Student: The target is a phasin, a polyhydroxyalkanoate synthesis regulator from Synergistota, possibly just one domain of it. Its helices present oily methionines, leucines and isoleucines among charged side chains. How does a 72-residue minibinder cover the greasy patches while accommodating the charges?

Target sequence: MQPRAMQMTLEDMLSLMMARIDSVAMSEESMKTKFDVLGRALYKKGIITDDDIVDAVREQGKLMKAIGATQNDLTDEEVKAIAENILLWLKGDADTIKKSMEEYEQKLRELTSQENKKPRLDVASPAILSELDKITKGGKPGNKLIL

Starting binder: SSLEKMEEKLEKEVEDALDKVAEKAKEIRKEQKESGNKTGLLPPKNMEELMELIDEFIDALQVYLNFPFFVN

Predicted starting complex, target first:
Amino acid sequence: MQPRAMQMTLEDMLSLMMARIDSVAMSEESMKTKFDVLGRALYKKGIITDDDIVDAVREQGKLMKAIGATQNDLTDEEVKAIAENILLWLKGDADTIKKSMEEYEQKLRELTSQENKKPRLDVASPAILSELDKITKGGKPGNKLIL
Amino acid sequence: SSLEKMEEKLEKEVEDALDKVAEKAKEIRKEQKESGNKTGLLPPKNMEELMELIDEFIDALQVYLNFPFFVN
Repeated sequence: MQPRAMQMTLEDMLSLMMARIDSVAMSEESMKTKFDVLGRALYKKGIITDDDIVDAVREQGKLMKAIGATQNDLTDEEVKAIAENILLWLKGDADTIKKSMEEYEQKLRELTSQENKKPRLDVASPAILSELDKITKGGKPGNKLIL
Repeated sequence: SSLEKMEEKLEKEVEDALDKVAEKAKEIRKEQKESGNKTGLLPPKNMEELMELIDEFIDALQVYLNFPFFVN
């Protein structure tokens, strides 16, 4: 006997999925904000440096390989790219961050207005979205699959 | 380039998992129409299969969103 799932409609199941998507997205944003705030505080006090971040990224790559989460160490180019992105938010330069956000928003506009781009989580294929919308259209305007 | 490949792989895994959910949902709707099911309640087997696909999709989504080498 499956006590919690014995009598559910298809609409119920898809609504559960949409709620879980929202929960995952909110948890991810909250975690990133907390890490950025903490890291910036440490960085501005001089407790951590640019080289510390580079070294930590390299060591994280070794750890991920050692536990089997990845198969290869990070290259120096990959370490540098990851570290530069982290340092962007630790340095807190408003102009640099604003440019980075504008570039991301431009890419997002491109993805939401085109048909032959690589897939993204917030833009399931039009056929899938149409079908899911029909199934979940029980008067729940927030049930669209948008991330 | 290696980071771009990993990101594309993770995105594709999410897309593939979502496609499987959508395919199963379409199959279930078709079966409901053919059977004349007025309640809309899922048979236990369909519910289990759909839940497994949803779980796989959420897991893939969490991996993609929490990949330690990605930043927004």

Tutor: The starting design lays hydrophobic side chains, mostly from its second helix, against the target's Met13, Met17 and Ile21, and pairs its own Asp55 with the target's Arg20. Every structure and binding effect here is a computed prediction, with nothing measured.

Student: Does binding get better or worse with isoleucine in place of the binder's Leu41 and valine in place of Leu50?

Tutor: Most likely neither, so the starting design remains our baseline. Loop position 41 keeps the target's Gln7 but loses Met8, while Val50 still reaches the target's Met13. The binder shifts, and its Glu15 gains a salt bridge to the target's Arg120, perhaps offsetting the loss.

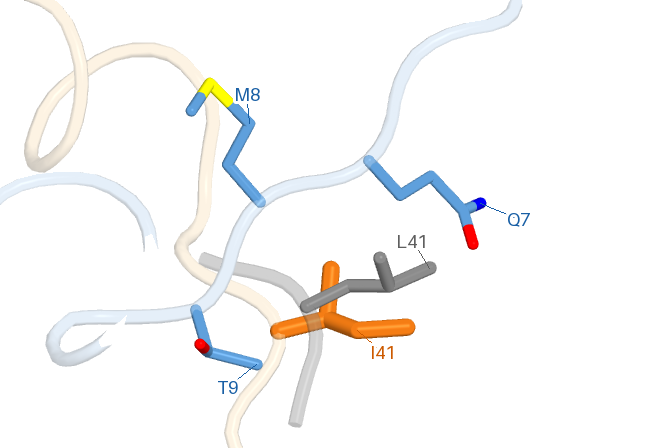
Isoleucine in place of Leu41 near the target's Gln7, Met8 and Thr9, with the old side chain gray, the new one orange and target residues blue. In every panel, a dashed line is a polar contact in that particular model; the description keeps to bonds found in a majority of the models.

Student: How does predicted affinity respond to histidine in place of Leu3 and methionine in place of Phe57?

Tutor: It holds steady. Position 3 moves from the target's Glu78 to Leu74 as the binder resettles. Met57 covers the target's Met17 and Ile21 just as phenylalanine does, which suggests an aromatic ring is optional there.

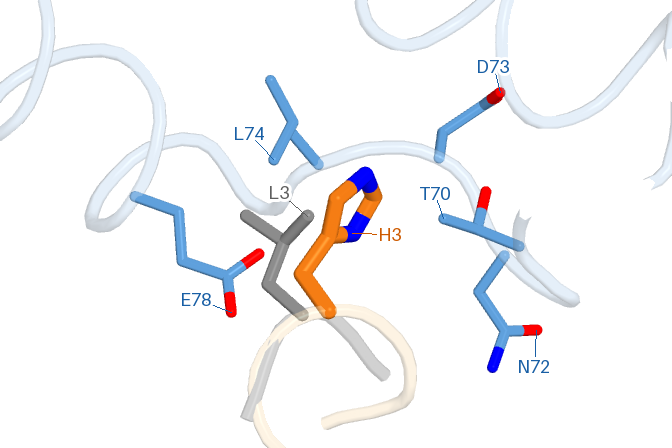
Histidine in place of Leu3 near the target's Leu74 and Glu78, with the old binder laid onto the new pose.

Student: Suppose I order the variant with threonine in place of Leu18. Should it bind better or worse than the baseline?

Tutor: About the same, by prediction. Leu18, in the first helix, only grazes the target's Met17, and threonine finds no stable partner. There seems to be little to lose in this arrangement.

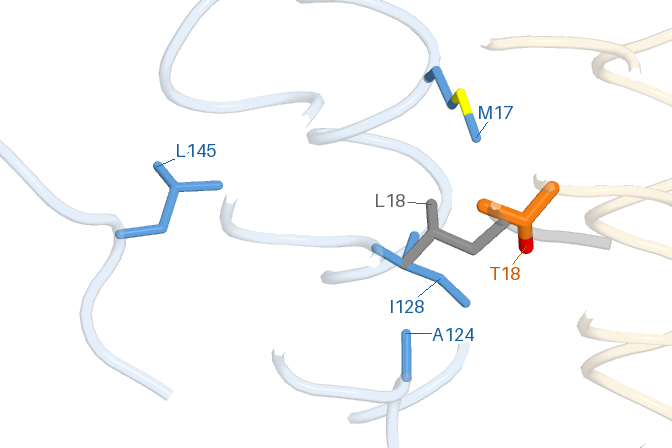
Threonine in place of Leu18, with the target's Met17, Ala124 and Ile128.

Student: Is methionine in place of Leu50 better or worse for binding?

Tutor: Probably neither. It rests against the target's Met13 as leucine does, although the binder's Met47 loses that partner. Leucine, valine and methionine all appear adequate at this spot.

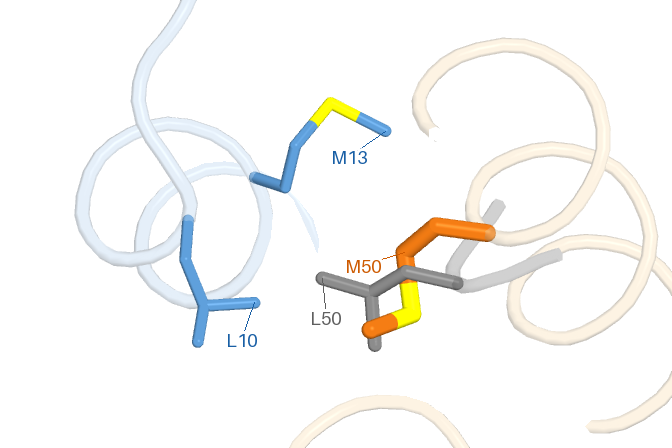
Methionine in place of Leu50 beside the target's Leu10 and Met13.

Student: What happens to predicted affinity with lysine in place of Ala25?

Tutor: It rises, and this variant becomes the baseline. Alanine, in the first helix, reaches only the target's Leu10. Lysine lies along both Leu10 and Leu14 and hydrogen-bonds to the backbone of the target's Ile135. Its hydrocarbon stem and charged tip plausibly suit an oily patch with a polar edge. The binder also shifts, bringing its Leu18 against the target's Leu132.

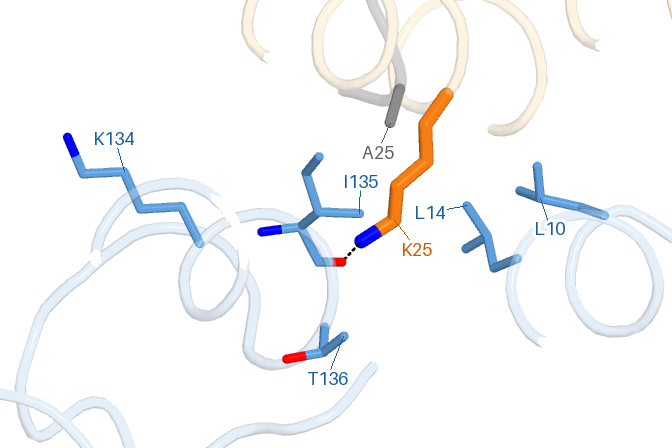
Lysine in place of Ala25 among the target's Leu10, Leu14 and Ile135.

Student: Would tyrosine in place of Ser2, with leucine in place of Ile54, be worth ordering?

Tutor: No, predicted binding drops sharply. In the baseline, Ser2 skims the target's Asn72 and Ile54 sits against the target's Met13 and Met17. The variant cannot be placed reliably, so its contacts offer no explanation, and either swap could be responsible.

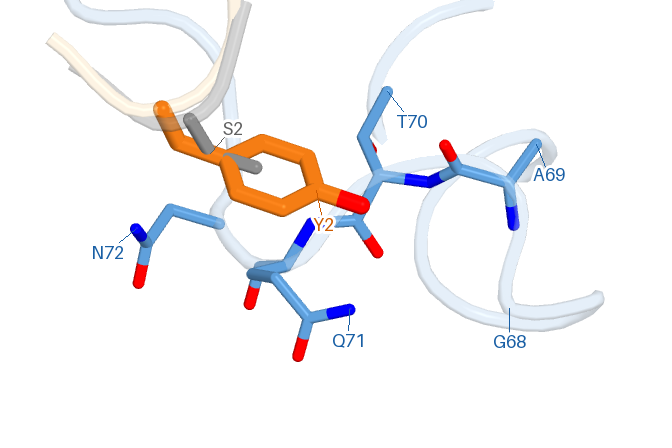
Tyrosine in place of Ser2 near the target's Gln71 and Asn72, with the variant laid onto the earlier design's pose.

Student: Does binding improve or decline with leucine in place of Lys25 and glutamine in place of Ile28?

Tutor: It most likely declines. Both positions still touch the target's Leu10, but Leu25 gives up Leu14 and has no side-chain donor for the backbone of the target's Ile135. That fits the case for lysine, though putting polar glutamine against a leucine may also cost something.

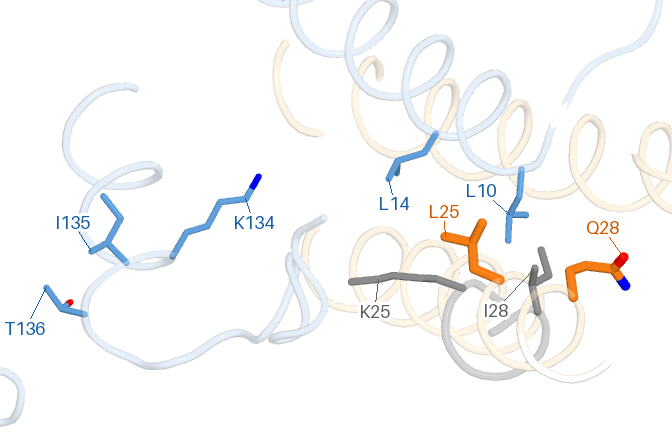
Leucine in place of Lys25 and glutamine in place of Ile28, with the target's Leu10, Leu14 and Ile135.

Student: Describe the change in predicted affinity with tyrosine in place of Ile54 and methionine in place of Leu65.

Tutor: It falls steeply. Ile54 normally meets the target's Met13 and Met17, and Leu65 the target's Val123, but no trustworthy arrangement emerges for the variant. Position 54 may be sensitive to shape, since even leucine accompanies a large drop, yet neither variant changes it alone.

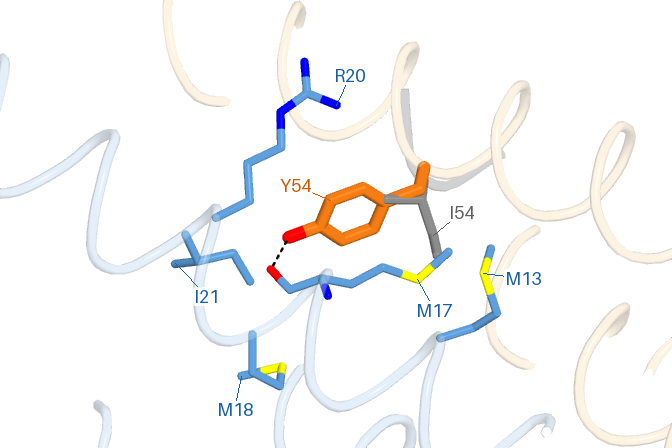
Tyrosine in place of Ile54 near the target's Met13, Met17 and Arg20.

Student: I'm considering lysine in place of Leu3 with tyrosine in place of Glu15. Better or worse than the baseline?

Tutor: Worse; binding is expected to drop. Leu3 touches the target's Leu74 and Glu78, whereas lysine keeps only Glu78. Tyr15 settles against the target's Ile128, which glutamate hardly reaches. The lost hydrophobic contact might outweigh that gain, but the two effects are entangled.

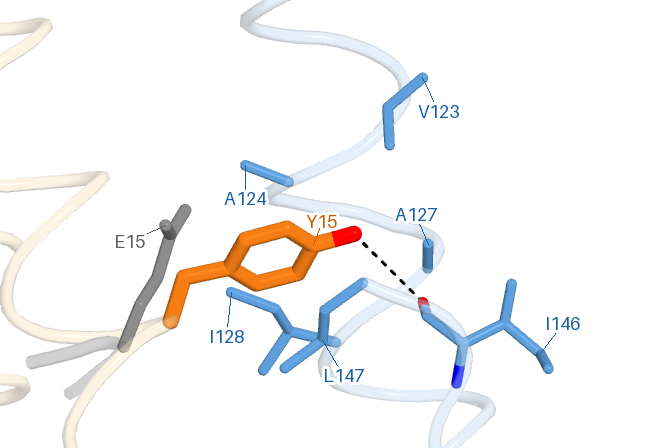
Tyrosine in place of Glu15 near the target's Ala127 and Ile128.

Student: And tryptophan in place of Ile58, better or worse?

Tutor: Much worse, most likely. Ile58, in the second helix, nestles against the target's Arg20 and Ile21, and with tryptophan the model finds no convincing complex. This swap comes alone, and my inference is that the double ring is too bulky for such a central spot.

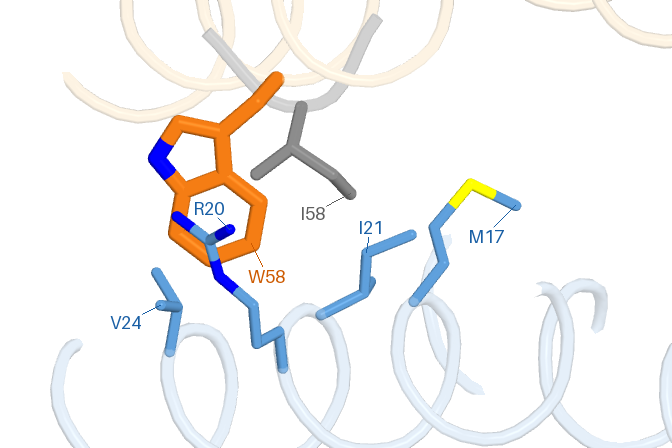
Tryptophan in place of Ile58 among the target's Met17, Arg20, Ile21 and Val24.

Student: Where does predicted affinity go with tyrosine in place of Met6 and isoleucine in place of Glu15?

Tutor: Up, and both swaps enter the baseline. Met6 merely brushes the target's Ala69, while tyrosine spreads across Met64, Ala69 and Thr70. Ile15 turns a glancing approach to the target's Ala127 into a steady nonpolar contact. Both plausibly bury more surface, and neither can take sole credit.

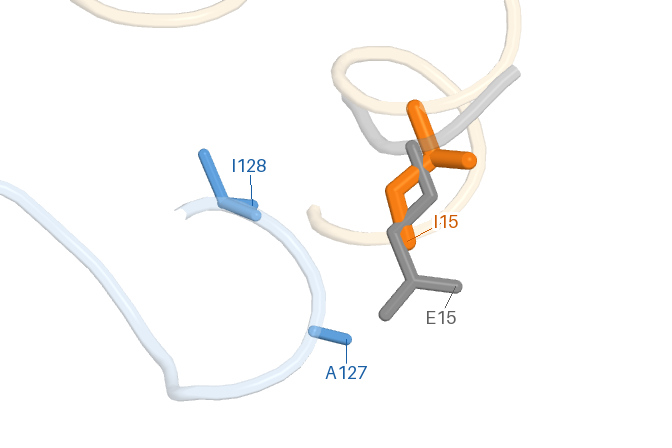
Isoleucine in place of Glu15 beside the target's Ala127 and Ile128.

Student: If I order phenylalanine in place of Tyr64, should I expect tighter or weaker binding?

Tutor: Neither, the prediction is about the same. The ring stays on the target's Ile128 and trades Ala124 for Ser125, so the hydroxyl appears dispensable in this baseline. Tyrosine stays.

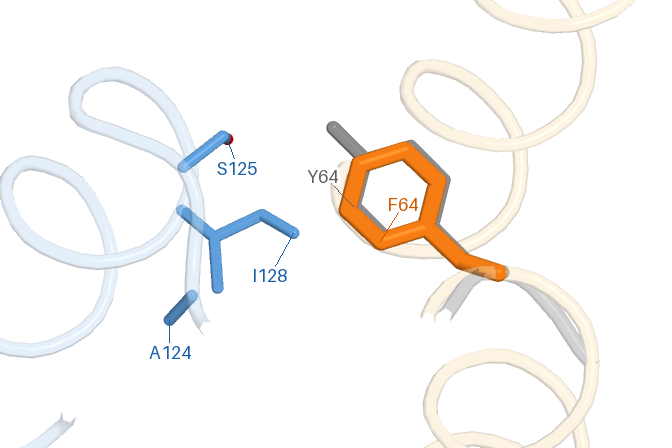
Phenylalanine in place of Tyr64 with the target's Ala124, Ser125 and Ile128.

Student: Does isoleucine in place of Leu41, this time alone, help or hurt?

Tutor: Most likely neither. Again it keeps the target's Gln7 and loses Met8, while the binder's Met47 regains the target's Met13. The loop seems to accept either branching pattern.

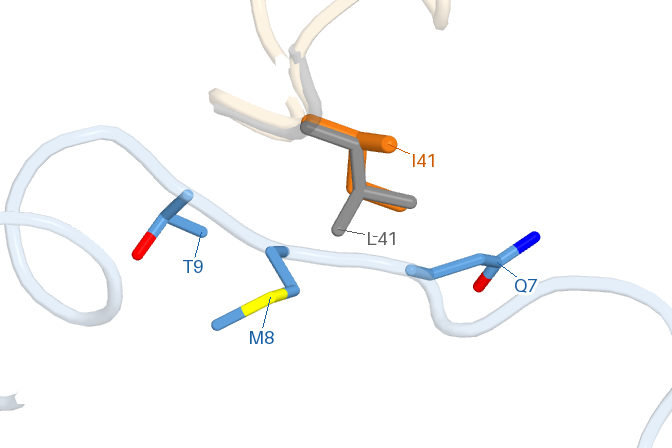
Isoleucine in place of Leu41 next to the target's Gln7, Met8 and Thr9.

Student: What does tyrosine in place of Thr39 do to predicted affinity?

Tutor: It leaves it about level. Both side chains at this loop position make only fleeting contact with the target's Thr9, so the larger ring apparently finds nothing to cover.

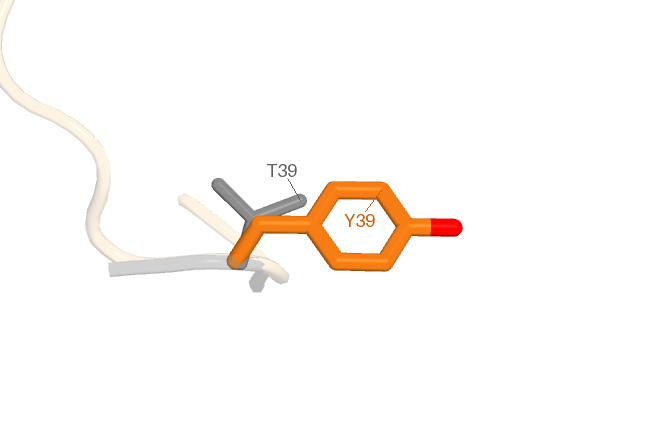
Tyrosine in place of Thr39, with no target residue close enough to be drawn.

Student: Would a variant with lysine in place of Leu3 and alanine in place of Val14 beat the baseline?

Tutor: No, it is predicted to bind far worse. Lys3 leaves the target's Leu74 and only skims Thr70 and Ile82. Alanine scarcely reaches the target's Ile128, which valine holds against. The first helix loses two hydrophobic contacts together, so I cannot divide the blame.

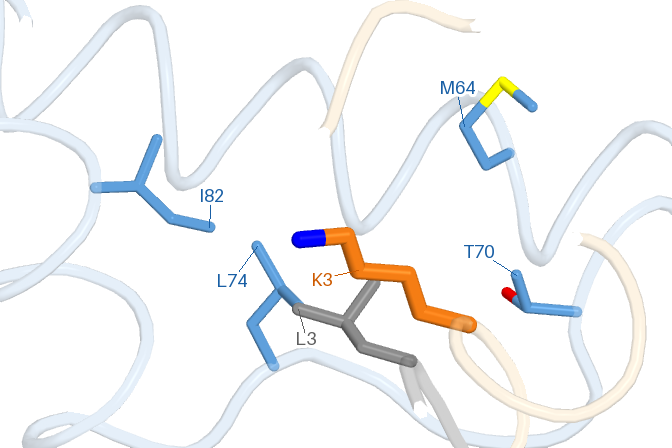
Lysine in place of Leu3 near the target's Thr70, Leu74 and Ile82.

Student: Is binding better or worse with phenylalanine in place of Ser2?

Tutor: Worse, most likely. In this baseline, Ser2 hydrogen-bonds to the backbone of the target's Gln71 and Asn72. Phenylalanine leans on that loop at Thr70 and Gln71 without those bonds, and the binder's Tyr6 loses the target's Met64. A small polar residue seems the better match, which also fits the earlier drop involving tyrosine here.

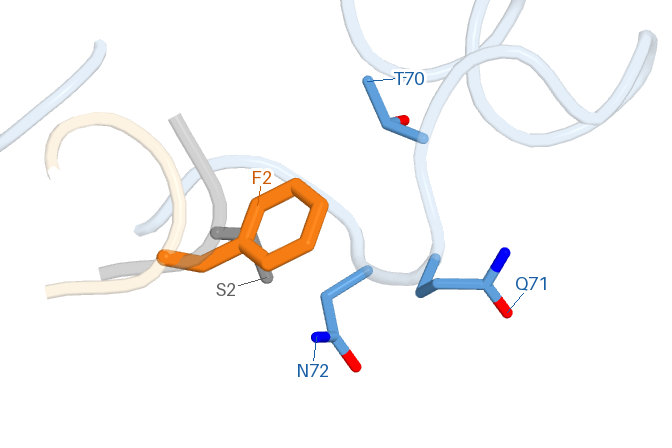
Phenylalanine in place of Ser2 by the target's Thr70, Gln71 and Asn72.

Student: How does predicted affinity change with threonine in place of Ser1 and tryptophan in place of Leu18?

Tutor: It falls. Position 1 stays on the fringe of the target's Glu78 either way. Leu18 now lies against the target's Glu131, Leu132 and Ile135, and tryptophan exchanges those for Met17. The binder moves, its Glu11 and Val14 lose the target's Ile128, and Glu11's hydrogen bond to the target's Ser125 breaks. Tryptophan's bulk is the likelier cause, though unproven. The earlier tolerance for threonine comes from a design where position 18 is hardly engaged.

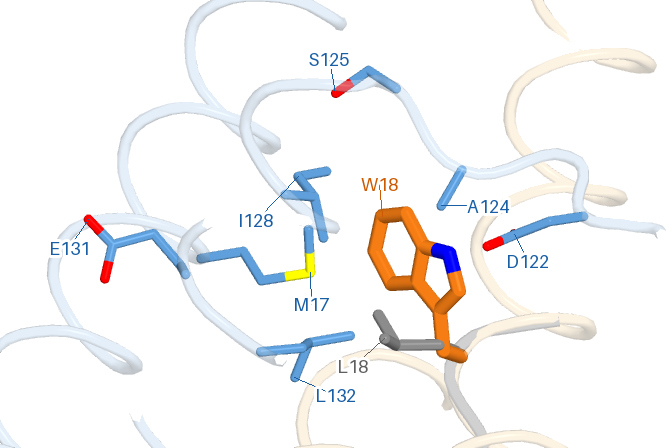
Tryptophan in place of Leu18 with the target's Met17, Ile128, Glu131 and Leu132.

Student: Should I expect better or worse binding if I order histidine in place of Pro68?

Tutor: Better; predicted binding improves, and the swap is kept. Proline has no lasting partner, while histidine meets the target's Ala124. Nearby, the binder's Phe69 moves from the target's Gln60 and Met64 to Arg120, and its Phe70 takes over Gln60. Removing proline's backbone constraint may let this end of the second helix rearrange, so the new contact need not be the whole reason.

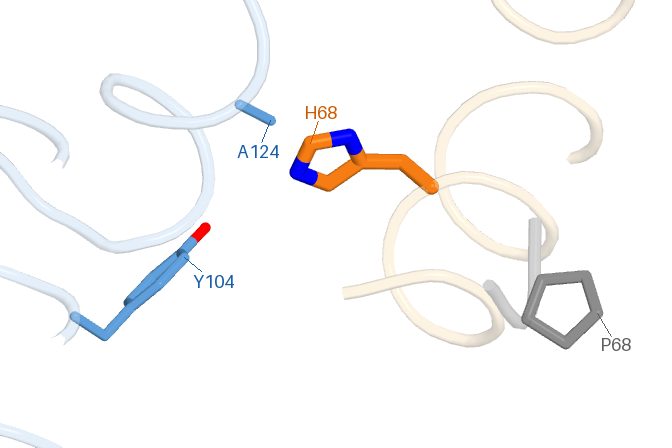
Histidine in place of Pro68 with the target's Tyr104 and Ala124, the old binder laid onto the new pose.

Student: Which design comes out best overall?

Tutor: That one, carrying Tyr6, Ile15, Lys25 and His68. Its modelled interface is confident, and it is predicted to bind far better than the start.

Final binder: SSLEKYEEKLEKEVIDALDKVAEKKKEIRKEQKESGNKTGLLPPKNMEELMELIDEFIDALQVYLNFHFFVN

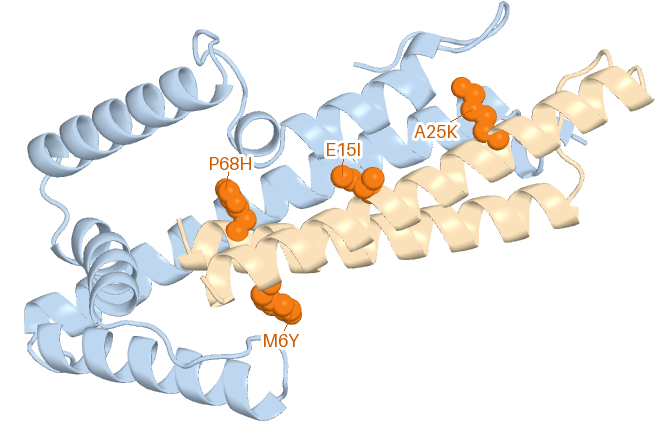
The whole final complex, with the target pale blue, the binder pale orange and side chains that differ from the start as orange spheres.

Student: So what does this target want from a binder?

Tutor: The predictions favor a hydrophobic second helix, with binder positions 50, 54, 57 and 58 covering the target's Met13, Met17 and Ile21, and the binder's Asp55 paired with the target's Arg20. Positions 50 and 57 accept methionine, while 54 and 58 are safest as isoleucine.

On the first helix, they favor nonpolar Leu3, Val14 and Leu18, plus Tyr6 and Ile15 as a pair. Polar groups suit places where target backbone is within reach, as with the binder's Ser2 and the long Lys25. At 68, histidine is preferred to proline, while the swaps at loop positions 39 and 41 make little difference.

The clearest things to avoid are tryptophan at 58 and an aromatic ring at 2. Lysine at 3, alanine at 14, tryptophan at 18, leucine at 25 and replacements at 54 also look risky, although each appears only alongside another swap.